This is a computational redesign of a small helical protein, an 82-residue minibinder, against pyridoxal phosphate homeostasis protein from Erwiniaceae.

Target sequence: MKLIKYNLYNIWNQMTDMAHKCGRNPQEITLLAVSKNHSITAIKEAISAGQYSFGENYVQEGVEKIKILANPLLLWHFIGRVQSNKSRLISEYFDWCHTVSCYRIAHLLNKYRSCDQKPLNVLIQINISYEETKAGILLEDLPALVRDMNHFPRLKLRGLMAIPKEPKNNNSPVMEYQRLKNAFNQLKDDYPDLDTLSLGMSRDINDAIICGSTMVRIGTSIFGKRH

Starting binder sequence: SREEKISELTPEERKAFTEEYKKSGLYQNQPRAARRALREAKGGASLKTVKEAIKDAKEQQKEDLKDYLVYKVEKLREERSQ

Predicted complex (target, then binder):
Amino acid sequence: MKLIKYNLYNIWNQMTDMAHKCGRNPQEITLLAVSKNHSITAIKEAISAGQYSFGENYVQEGVEKIKILANPLLLWHFIGRVQSNKSRLISEYFDWCHTVSCYRIAHLLNKYRSCDQKPLNVLIQINISYEETKAGILLEDLPALVRDMNHFPRLKLRGLMAIPKEPKNNNSPVMEYQRLKNAFNQLKDDYPDLDTLSLGMSRDINDAIICGSTMVRIGTSIFGKRH
Amino acid sequence: SREEKISELTPEERKAFTEEYKKSGLYQNQPRAARRALREAKGGASLKTVKEAIKDAKEQQKEDLKDYLVYKVEKLREERSQ
Repeated sequence: MKLIKYNLYNIWNQMTDMAHKCGRNPQEITLLAVSKNHSITAIKEAISAGQYSFGENYVQEGVEKIKILANPLLLWHFIGRVQSNKSRLISEYFDWCHTVSCYRIAHLLNKYRSCDQKPLNVLIQINISYEETKAGILLEDLPALVRDMNHFPRLKLRGLMAIPKEPKNNNSPVMEYQRLKNAFNQLKDDYPDLDTLSLGMSRDINDAIICGSTMVRIGTSIFGKRH
Repeated sequence: SREEKISELTPEERKAFTEEYKKSGLYQNQPRAARRALREAKGGASLKTVKEAIKDAKEQQKEDLKDYLVYKVEKLREERSQ
């Protein structure tokens, strides 16, 4: 069996087991294969194992892969930092953007999303650790940005994304994830169509599932490392 | 070969792992993932393209079961080696 297929089966078994332990349906959770720096051949191997959703961090690399693969069954998620001068390419070629963190970026993504396309699915990135060097807005700024999203008919707000603080001394991200889950639940009172929490990577996938993640972002555990 | 590896399973093991696969997120999510991708694709897809894609995904599930059974054989070999 090819390594990528084997790795995907291991990850799905892990996700299935953890979801069952939490009393959750495994179908609630989407696996996003983070394909940055991996070849078209590696992505095709993942597709042959049933993977349809891919995350890319770099606009030019991602657009090139989208064009070459030319596969309408794939969902492409942009998970890198949105630079203003690249927002047109993101809006034109991607299906999701996880990294909306200000009005100006949302406005540009909306401006460049053609009315011939379905709305771009977006997540607001939260700086849940309150670290100045980290991307995302603070939770206290979230209600204002969510209200602003009503001005953008070419975007569809689906929920939130966060990357937790790097763990030290076995510190778990559960407290940060729980704060985000609580904020998400409060938003759903006014925005019932919100359905996505993009939380969790290989290191903390179990904690993310426990805390209600609906989408996990997995890279090297799928594709391996090159030596 | 894949068939040779699968033949290492007893009939009871093959039945149990087939049921396990059908309960797994791999099996449960593949048709849903295909439908979700088609609903969310930026340009939309024609009804004919959607039907062809769903048919292909279902046919691929038959091959995926065989690959899953090989994966279980490999996991059993690893466990026996420990």

The structures are models and the outcomes are calculated; nothing here has been measured at the bench, so every verdict on binding is a prediction.

The first step is E40I, on the binder's third helix. The starting design has no reliable modelled placement on the target, so nothing certain can be said about what Glu40 touches. The change is computed to be unfavorable, and the starting design remains the parent. Ile40 has no dependable placement either. It swaps a negative charge for a greasy branched side chain, but no contact is available to explain the loss.

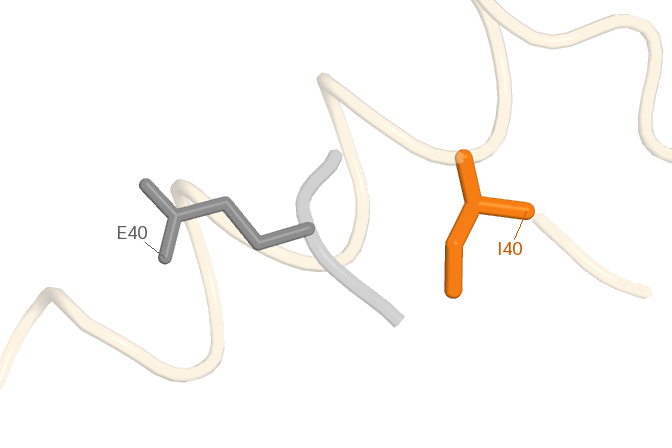
Close-up of E40I, with the old side chain in gray and the new one in orange, the old binder laid onto the new pose; target residues would be blue, but none is close enough to be drawn. These views use one predicted model apiece and draw its polar contacts as dashes; the description keeps to bonds found in a majority of the models.

Next comes D67L, on the fourth helix. Asp67 is acidic, and its partners in the parent are equally unknown. Predicted affinity decreases, so the parent stays as it was. The variant still lacks a trustworthy placement. Leucine removes the negative charge, which may matter, though the model cannot show how.

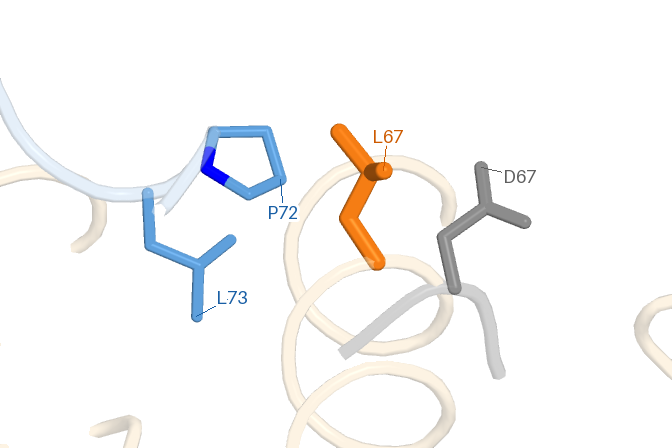
Close-up of D67L, the old binder laid onto the new pose, with target residues Pro72 and Leu73.

The same position is then given a different hydrophobic residue, D67I, again from the starting design and again with no known contacts for Asp67. This variant also comes out behind in the prediction and is set aside. With no confident placement here either, the most one can infer is that two uncharged, greasy side chains fare alike at this position.

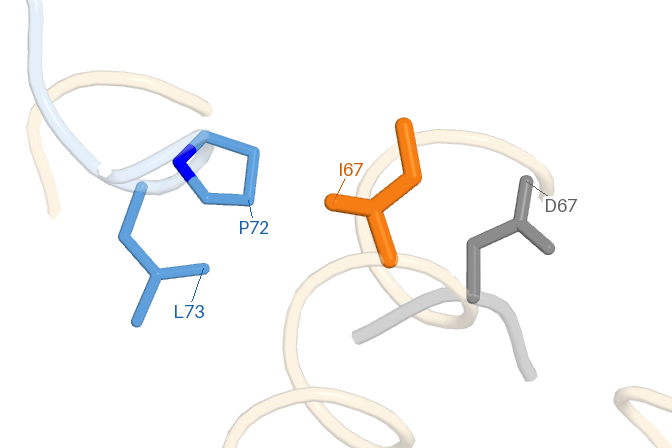
Close-up of D67I, the old binder laid onto the new pose, with target residues Pro72 and Leu73.

A34D moves to the third helix, replacing a small, neutral alanine with an acidic residue. Ala34's surroundings are as uncertain as the rest of the starting pose. The result is a large predicted gain, and the A34D design becomes the parent. Yet Asp34 itself makes no lasting contact with the target, so its own contacts do not account for the improvement.

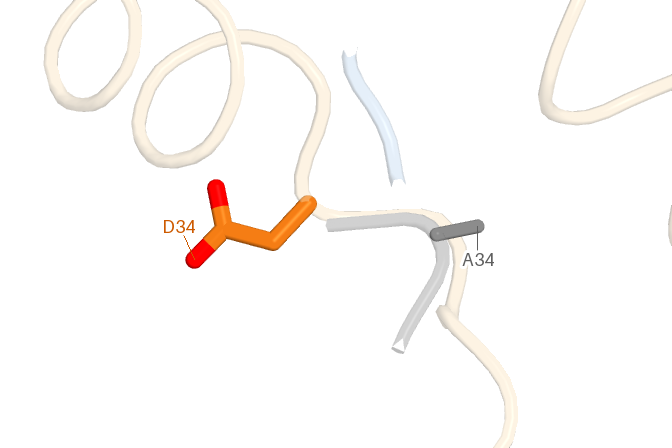
Close-up of A34D, the old binder laid onto the new pose, with no target residue close enough to be drawn.

From this parent, D64N alters the fourth helix. Asp64 forms a salt bridge with the target's Lys5 and rests against its Ala49. The change is expected to make a much stronger binder, and it is carried forward, so the parent now holds A34D + D64N. Asn64 hydrogen-bonds to Lys5, and its side chain also reaches the backbone of the target's Ser48, while its own backbone bonds to Tyr9. The packing on Ala49 survives. Nearby, the binder's Arg36 now bonds to the backbone of target Leu73 and lies against Leu75. A likely reason is that a neutral amide can hydrogen-bond to several polar partners without carrying a charge.

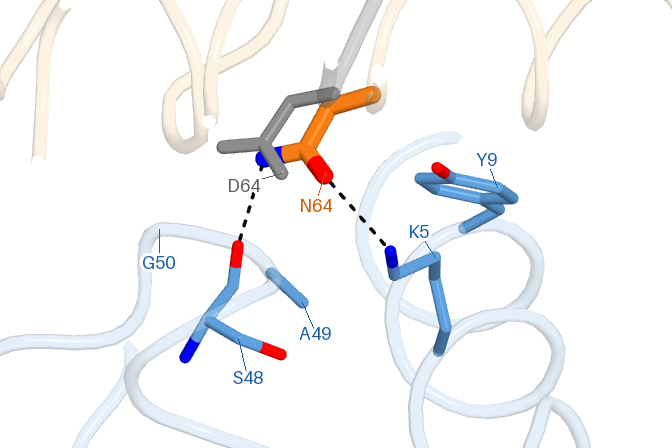
Close-up of D64N with target residues Lys5, Tyr9, Ser48, Ala49 and Gly50.

G25P concerns the start of the third helix, where Gly25 only grazes the target's Trp12 and Gln27. Predicted affinity decreases, and the parent is kept. Pro25 does make firmer contact with Trp12, as does the binder's Ser24, but Leu26 loses its own packing there and Tyr68 loses a hydrogen bond to target Asn13. Proline is rigid, so it probably disturbs its neighbors more than its extra contact repays.

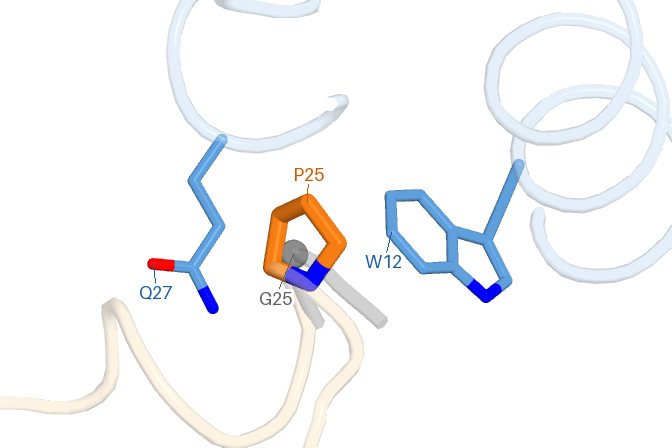
Close-up of G25P with target residues Trp12 and Gln27.

One residue along, L26P tests the same rigid side chain at a busier spot: Leu26 nestles against the target's Leu8, Tyr9, Trp12 and Gly50. The prediction hardly moves, and the parent stands. Pro26 keeps only Trp12. Asn64 no longer packs on Ala49 and Tyr68 loses its bond to Asn13, while Arg36 gains one to the backbone of Pro72. So many lost contacts would suggest a penalty, and the model does not show why none appears.

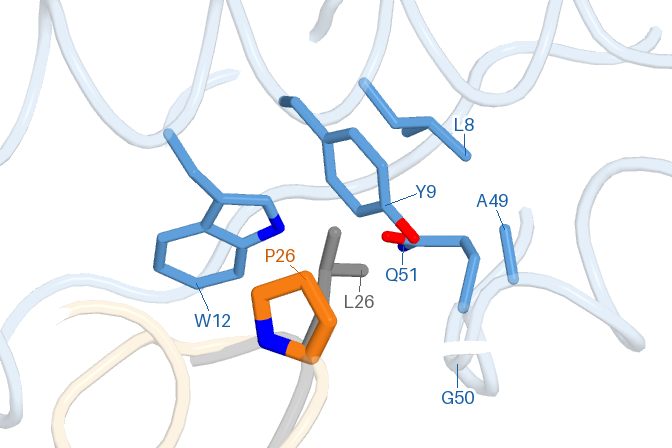
Close-up of L26P with target residues Leu8, Tyr9, Trp12, Ala49, Gly50 and Gln51.

Y27F removes a single hydroxyl group from the third helix, at a tyrosine with no stable contact to the target. It is expected to be a weaker binder, and the parent is unchanged. Phe27 is just as detached. The differences lie elsewhere: Pro31 now meets the target's Tyr52 and Leu73 and Ala45 meets Pro72, but Lys23 loses its backbone bond to Gln27, Ala33 leaves Tyr52, and Arg36 loses its bond to Leu73. Any effect of the missing hydroxyl is therefore probably indirect.

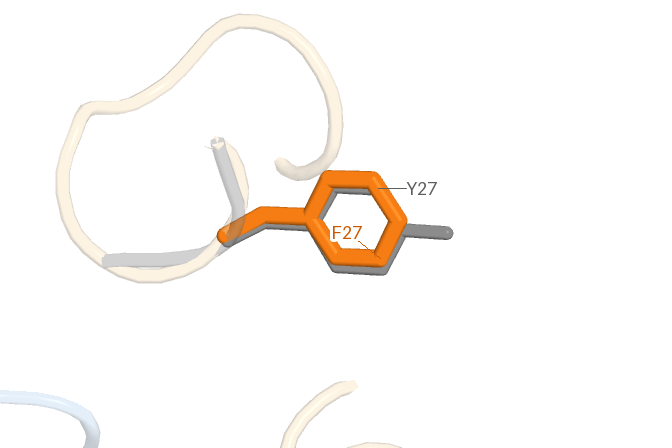
Close-up of Y27F, with no target residue close enough to be drawn.

Y21R, on the second helix, replaces an aromatic ring that lightly brushes the target's Tyr9 with a long, positively charged side chain. This brings a large predicted loss, and the parent stays. The variant no longer has a reliable placement, so its new contacts cannot be read. Losing so slight a touch hardly seems enough to explain the size of the drop.

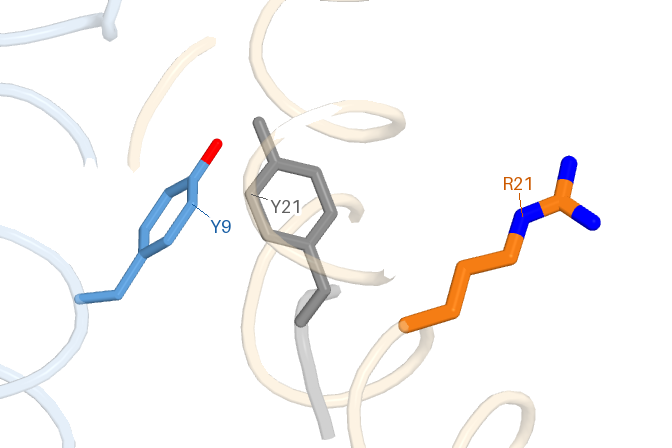
Close-up of Y21R, the variant laid onto the earlier design's pose, with target residue Tyr9.

T49D adds a negative charge at the fourth helix, where Thr49 makes only glancing contact with the target's Pro72. The two designs are computed to be practically level, so the parent is retained. Asp49 touches Pro72 just as lightly. With so little contact at stake, there is probably little to win or lose.

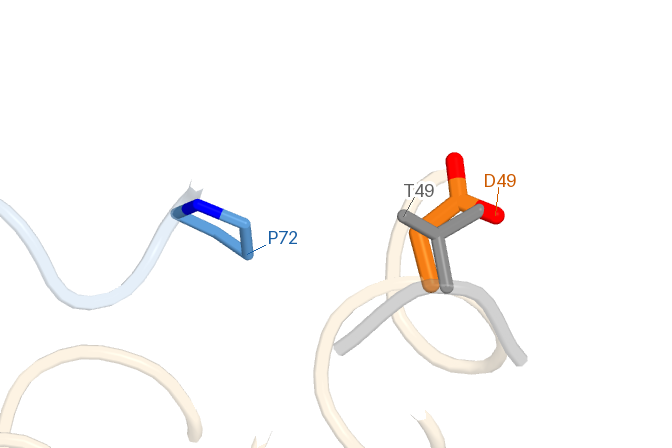
Close-up of T49D with target residue Pro72.

R36Y swaps the arginine whose side chain bonds to the backbone of target Leu73 and lies along Leu75. The change comes out behind in the prediction and goes no further. Tyr36 packs on the target's Lys118 instead, and both former contacts are gone. The likely cost is the lost hydrogen bond, which the new packing does not seem to repay.

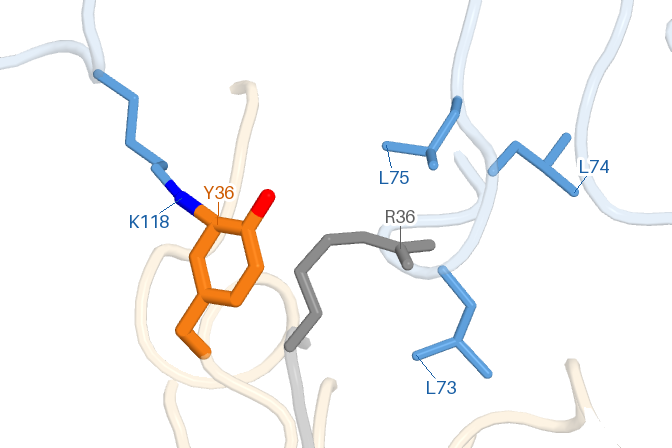
Close-up of R36Y with target residues Leu73, Leu74, Leu75 and Lys118.

K23Y lies at the second helix, where Lys23 bonds through its backbone to the target's Gln27. Here too there is a predicted loss, and the parent holds. Tyr23 keeps that backbone bond, as a change of side chain allows. Farther away, Pro31 gains packing on Tyr52 and Leu73 and Ile54 also reaches Leu73, but Ala33 leaves Tyr52 and Arg36 loses both its bond to Leu73 and its packing on Leu75. Those distant losses may contribute, though the link to position 23 is unclear.

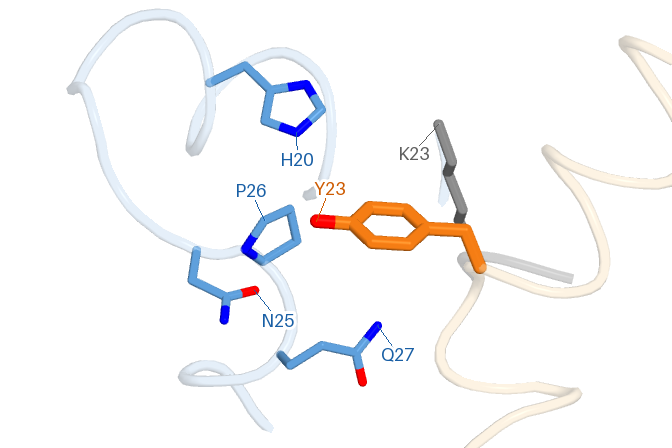
Close-up of K23Y with target residues His20, Asn25, Pro26 and Gln27.

K42S shortens a loop residue. Lys42 forms a salt bridge with the target's Asp95, and its side chain also bonds to the backbone of Leu74. The variant is computed to be unfavorable, leaving the parent in place. Ser42 has no lasting contact with the target. Serine is short and uncharged, so it cannot replace the salt bridge, and this is the simplest explanation for the decline.

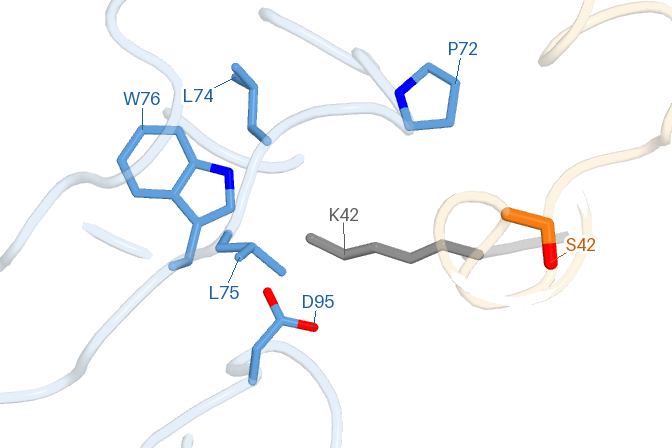
Close-up of K42S with target residues Pro72, Leu74, Leu75, Trp76 and Asp95.

D67E returns to position 67, now with a modelled interface to examine: Asp67 packs against the target's Lys5 and forms a salt bridge with it. Glutamate keeps the charge and adds length. Predicted affinity decreases, and the parent survives. Glu67 merely skims Lys5, Tyr6 and Tyr9, without the salt bridge. Negative charge alone is apparently not enough; the shorter acid seems to suit the space better.

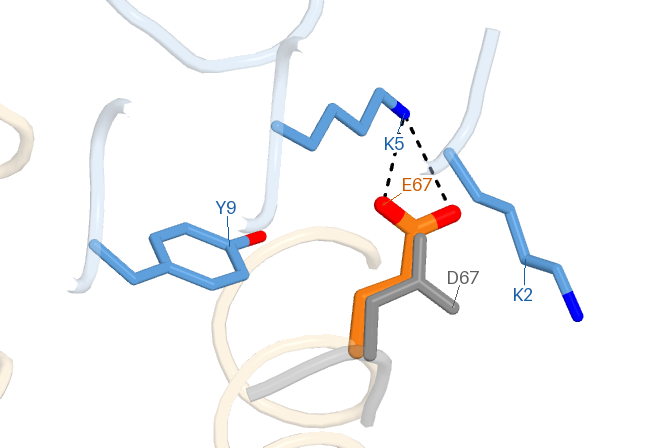
Close-up of D67E with target residues Lys2, Lys5 and Tyr9.

N64E puts an acid back at position 64, this time a longer one. Asn64 bonds to Lys5 and to the backbone of Ser48, bonds to Tyr9 through its own backbone, and packs on Ala49, all on the target. The change is expected to make a far weaker binder, so the parent keeps asparagine. The whole binder shifts. Glu64 lies against Ser48 and Ala49 and bonds to the backbone of Gly50, but its links to Lys5 and Tyr9 are lost, as are Arg36's contacts with Leu73 and Leu75. The extra length and charge probably fit this tight polar spot poorly.

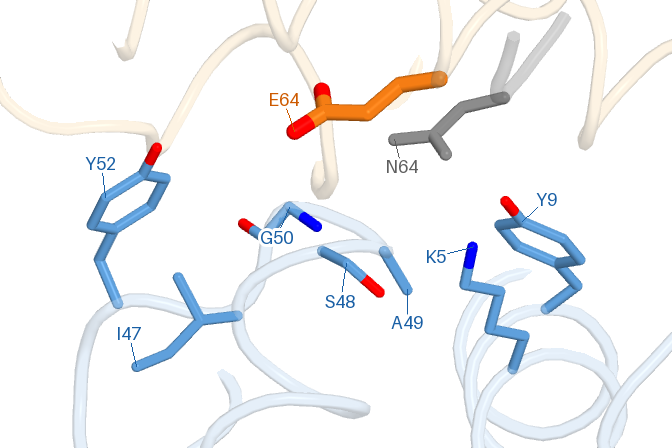
Close-up of N64E with target residues Lys5, Tyr9, Ile47, Ser48, Ala49, Gly50 and Tyr52.

D34L revisits position 34, where Asp34 comes only marginally near the target's Leu73. Predicted affinity is essentially unchanged, and the parent remains. Leu34 packs properly on Leu73, as one hydrophobic side chain against another, while Asp67 loses its packing on Lys5. Aspartate's charge is evidently not essential here in the prediction.

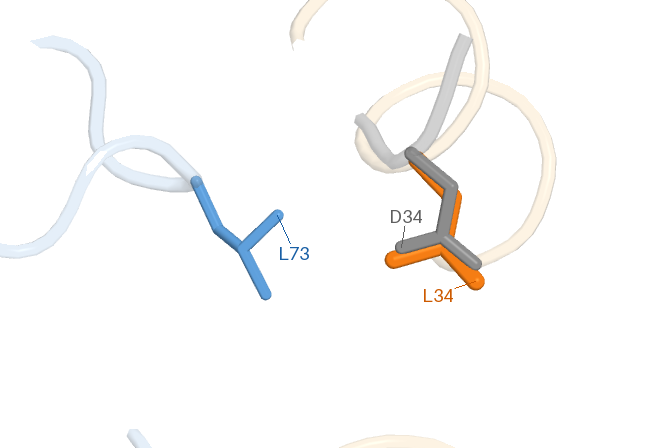
Close-up of D34L with target residue Leu73.

E74D shortens an acid near the end of the fourth helix, where Glu74 packs on the target's Tyr6. The outcome is a near tie, so the parent is kept. Asp74 still packs on Tyr6 and adds a hydrogen bond to it, but Asn64 loses its backbone bond to Tyr9 and Asp67 its packing on Lys5. These gains and losses may roughly cancel.

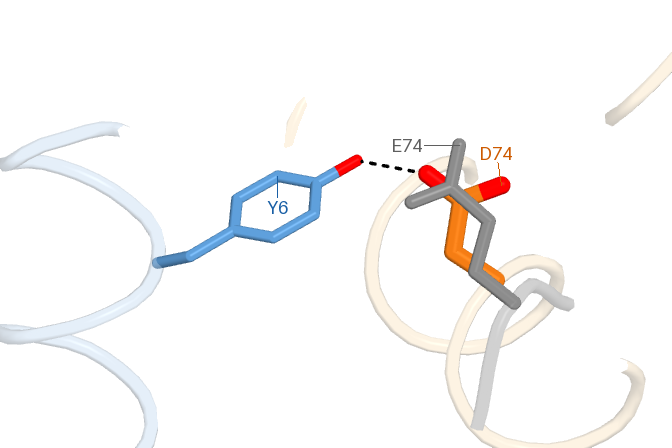
Close-up of E74D with target residue Tyr6.

Q28N shortens a polar side chain on the third helix; Gln28 packs on the target's Gln27. The prediction again shows no meaningful difference, and the parent is unchanged. Asn28 reaches Gln27 only faintly, as its shorter side chain would suggest. Meanwhile the binder's Asn29 bonds to the backbone of Gly50 and packs on Tyr52, and Arg36 bonds to the backbone of Pro72, which may compensate.

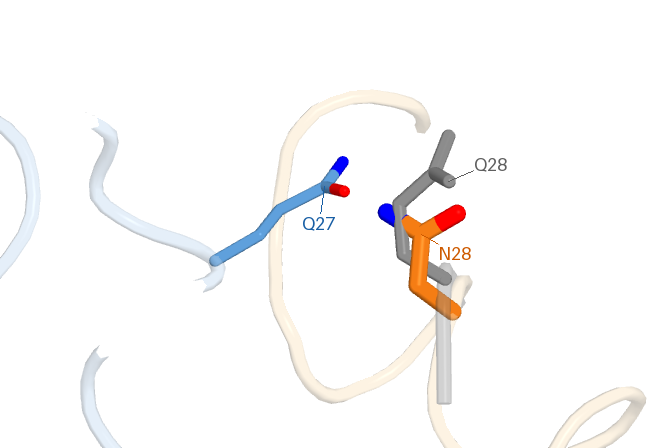
Close-up of Q28N with target residue Gln27.

The best design overall is therefore the starting binder with A34D + D64N, predicted to bind far more strongly than the original and with a confident modelled interface.

Final binder sequence: SREEKISELTPEERKAFTEEYKKSGLYQNQPRADRRALREAKGGASLKTVKEAIKDAKEQQKENLKDYLVYKVEKLREERSQ

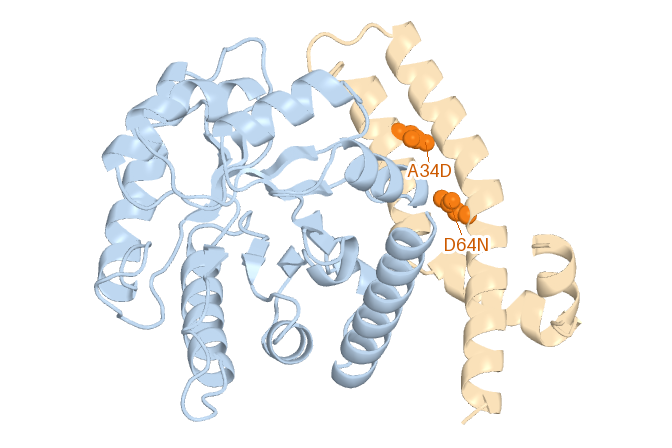
The whole final complex, with the target in pale blue, the binder in pale orange, and the side chains that differ from the start as orange spheres.

Taken together, the predictions favor a binder that answers the target's polar groups precisely. Position 64 wants a neutral, compact amide: asparagine is favored over both aspartate and the longer glutamate beside Lys5, Tyr9, Ser48 and Ala49. Position 67 wants a short acid to pair with Lys5. Glutamate does worse, and leucine and isoleucine also lose, though those two were tried in the starting design, where no contacts could be read.

Along the target's stretch from Pro72 to Leu75, an arginine at 36 is preferred to tyrosine, and a lysine at 42 is preferred to serine because it can also pair with Asp95. Position 34 accepts aspartate or leucine about equally; alanine was far worse in the original background, for reasons the contacts leave open.

Aromatic and greasy residues supply the rest of the surface. Tyr68 and Tyr71 engage the target's first helical stretch, around Tyr6, Tyr9, Asn10 and Asn13, while Gln30 and Ala33 meet Tyr52, and Val50 and Ala53 cover Pro72 and its neighbor Leu73. None of these six was varied, so their importance is inferred from contacts alone. Leu26 touches much of the same region, yet proline there cost nothing in the prediction.

What to avoid is proline at 25, arginine at 21, and the loss of tyrosine at 27 or lysine at 23, even though those last two side chains make no lasting contact of their own. Positions 28, 49 and 74 tolerate the modest changes tried, and so offer room to adjust the binder without much expected cost.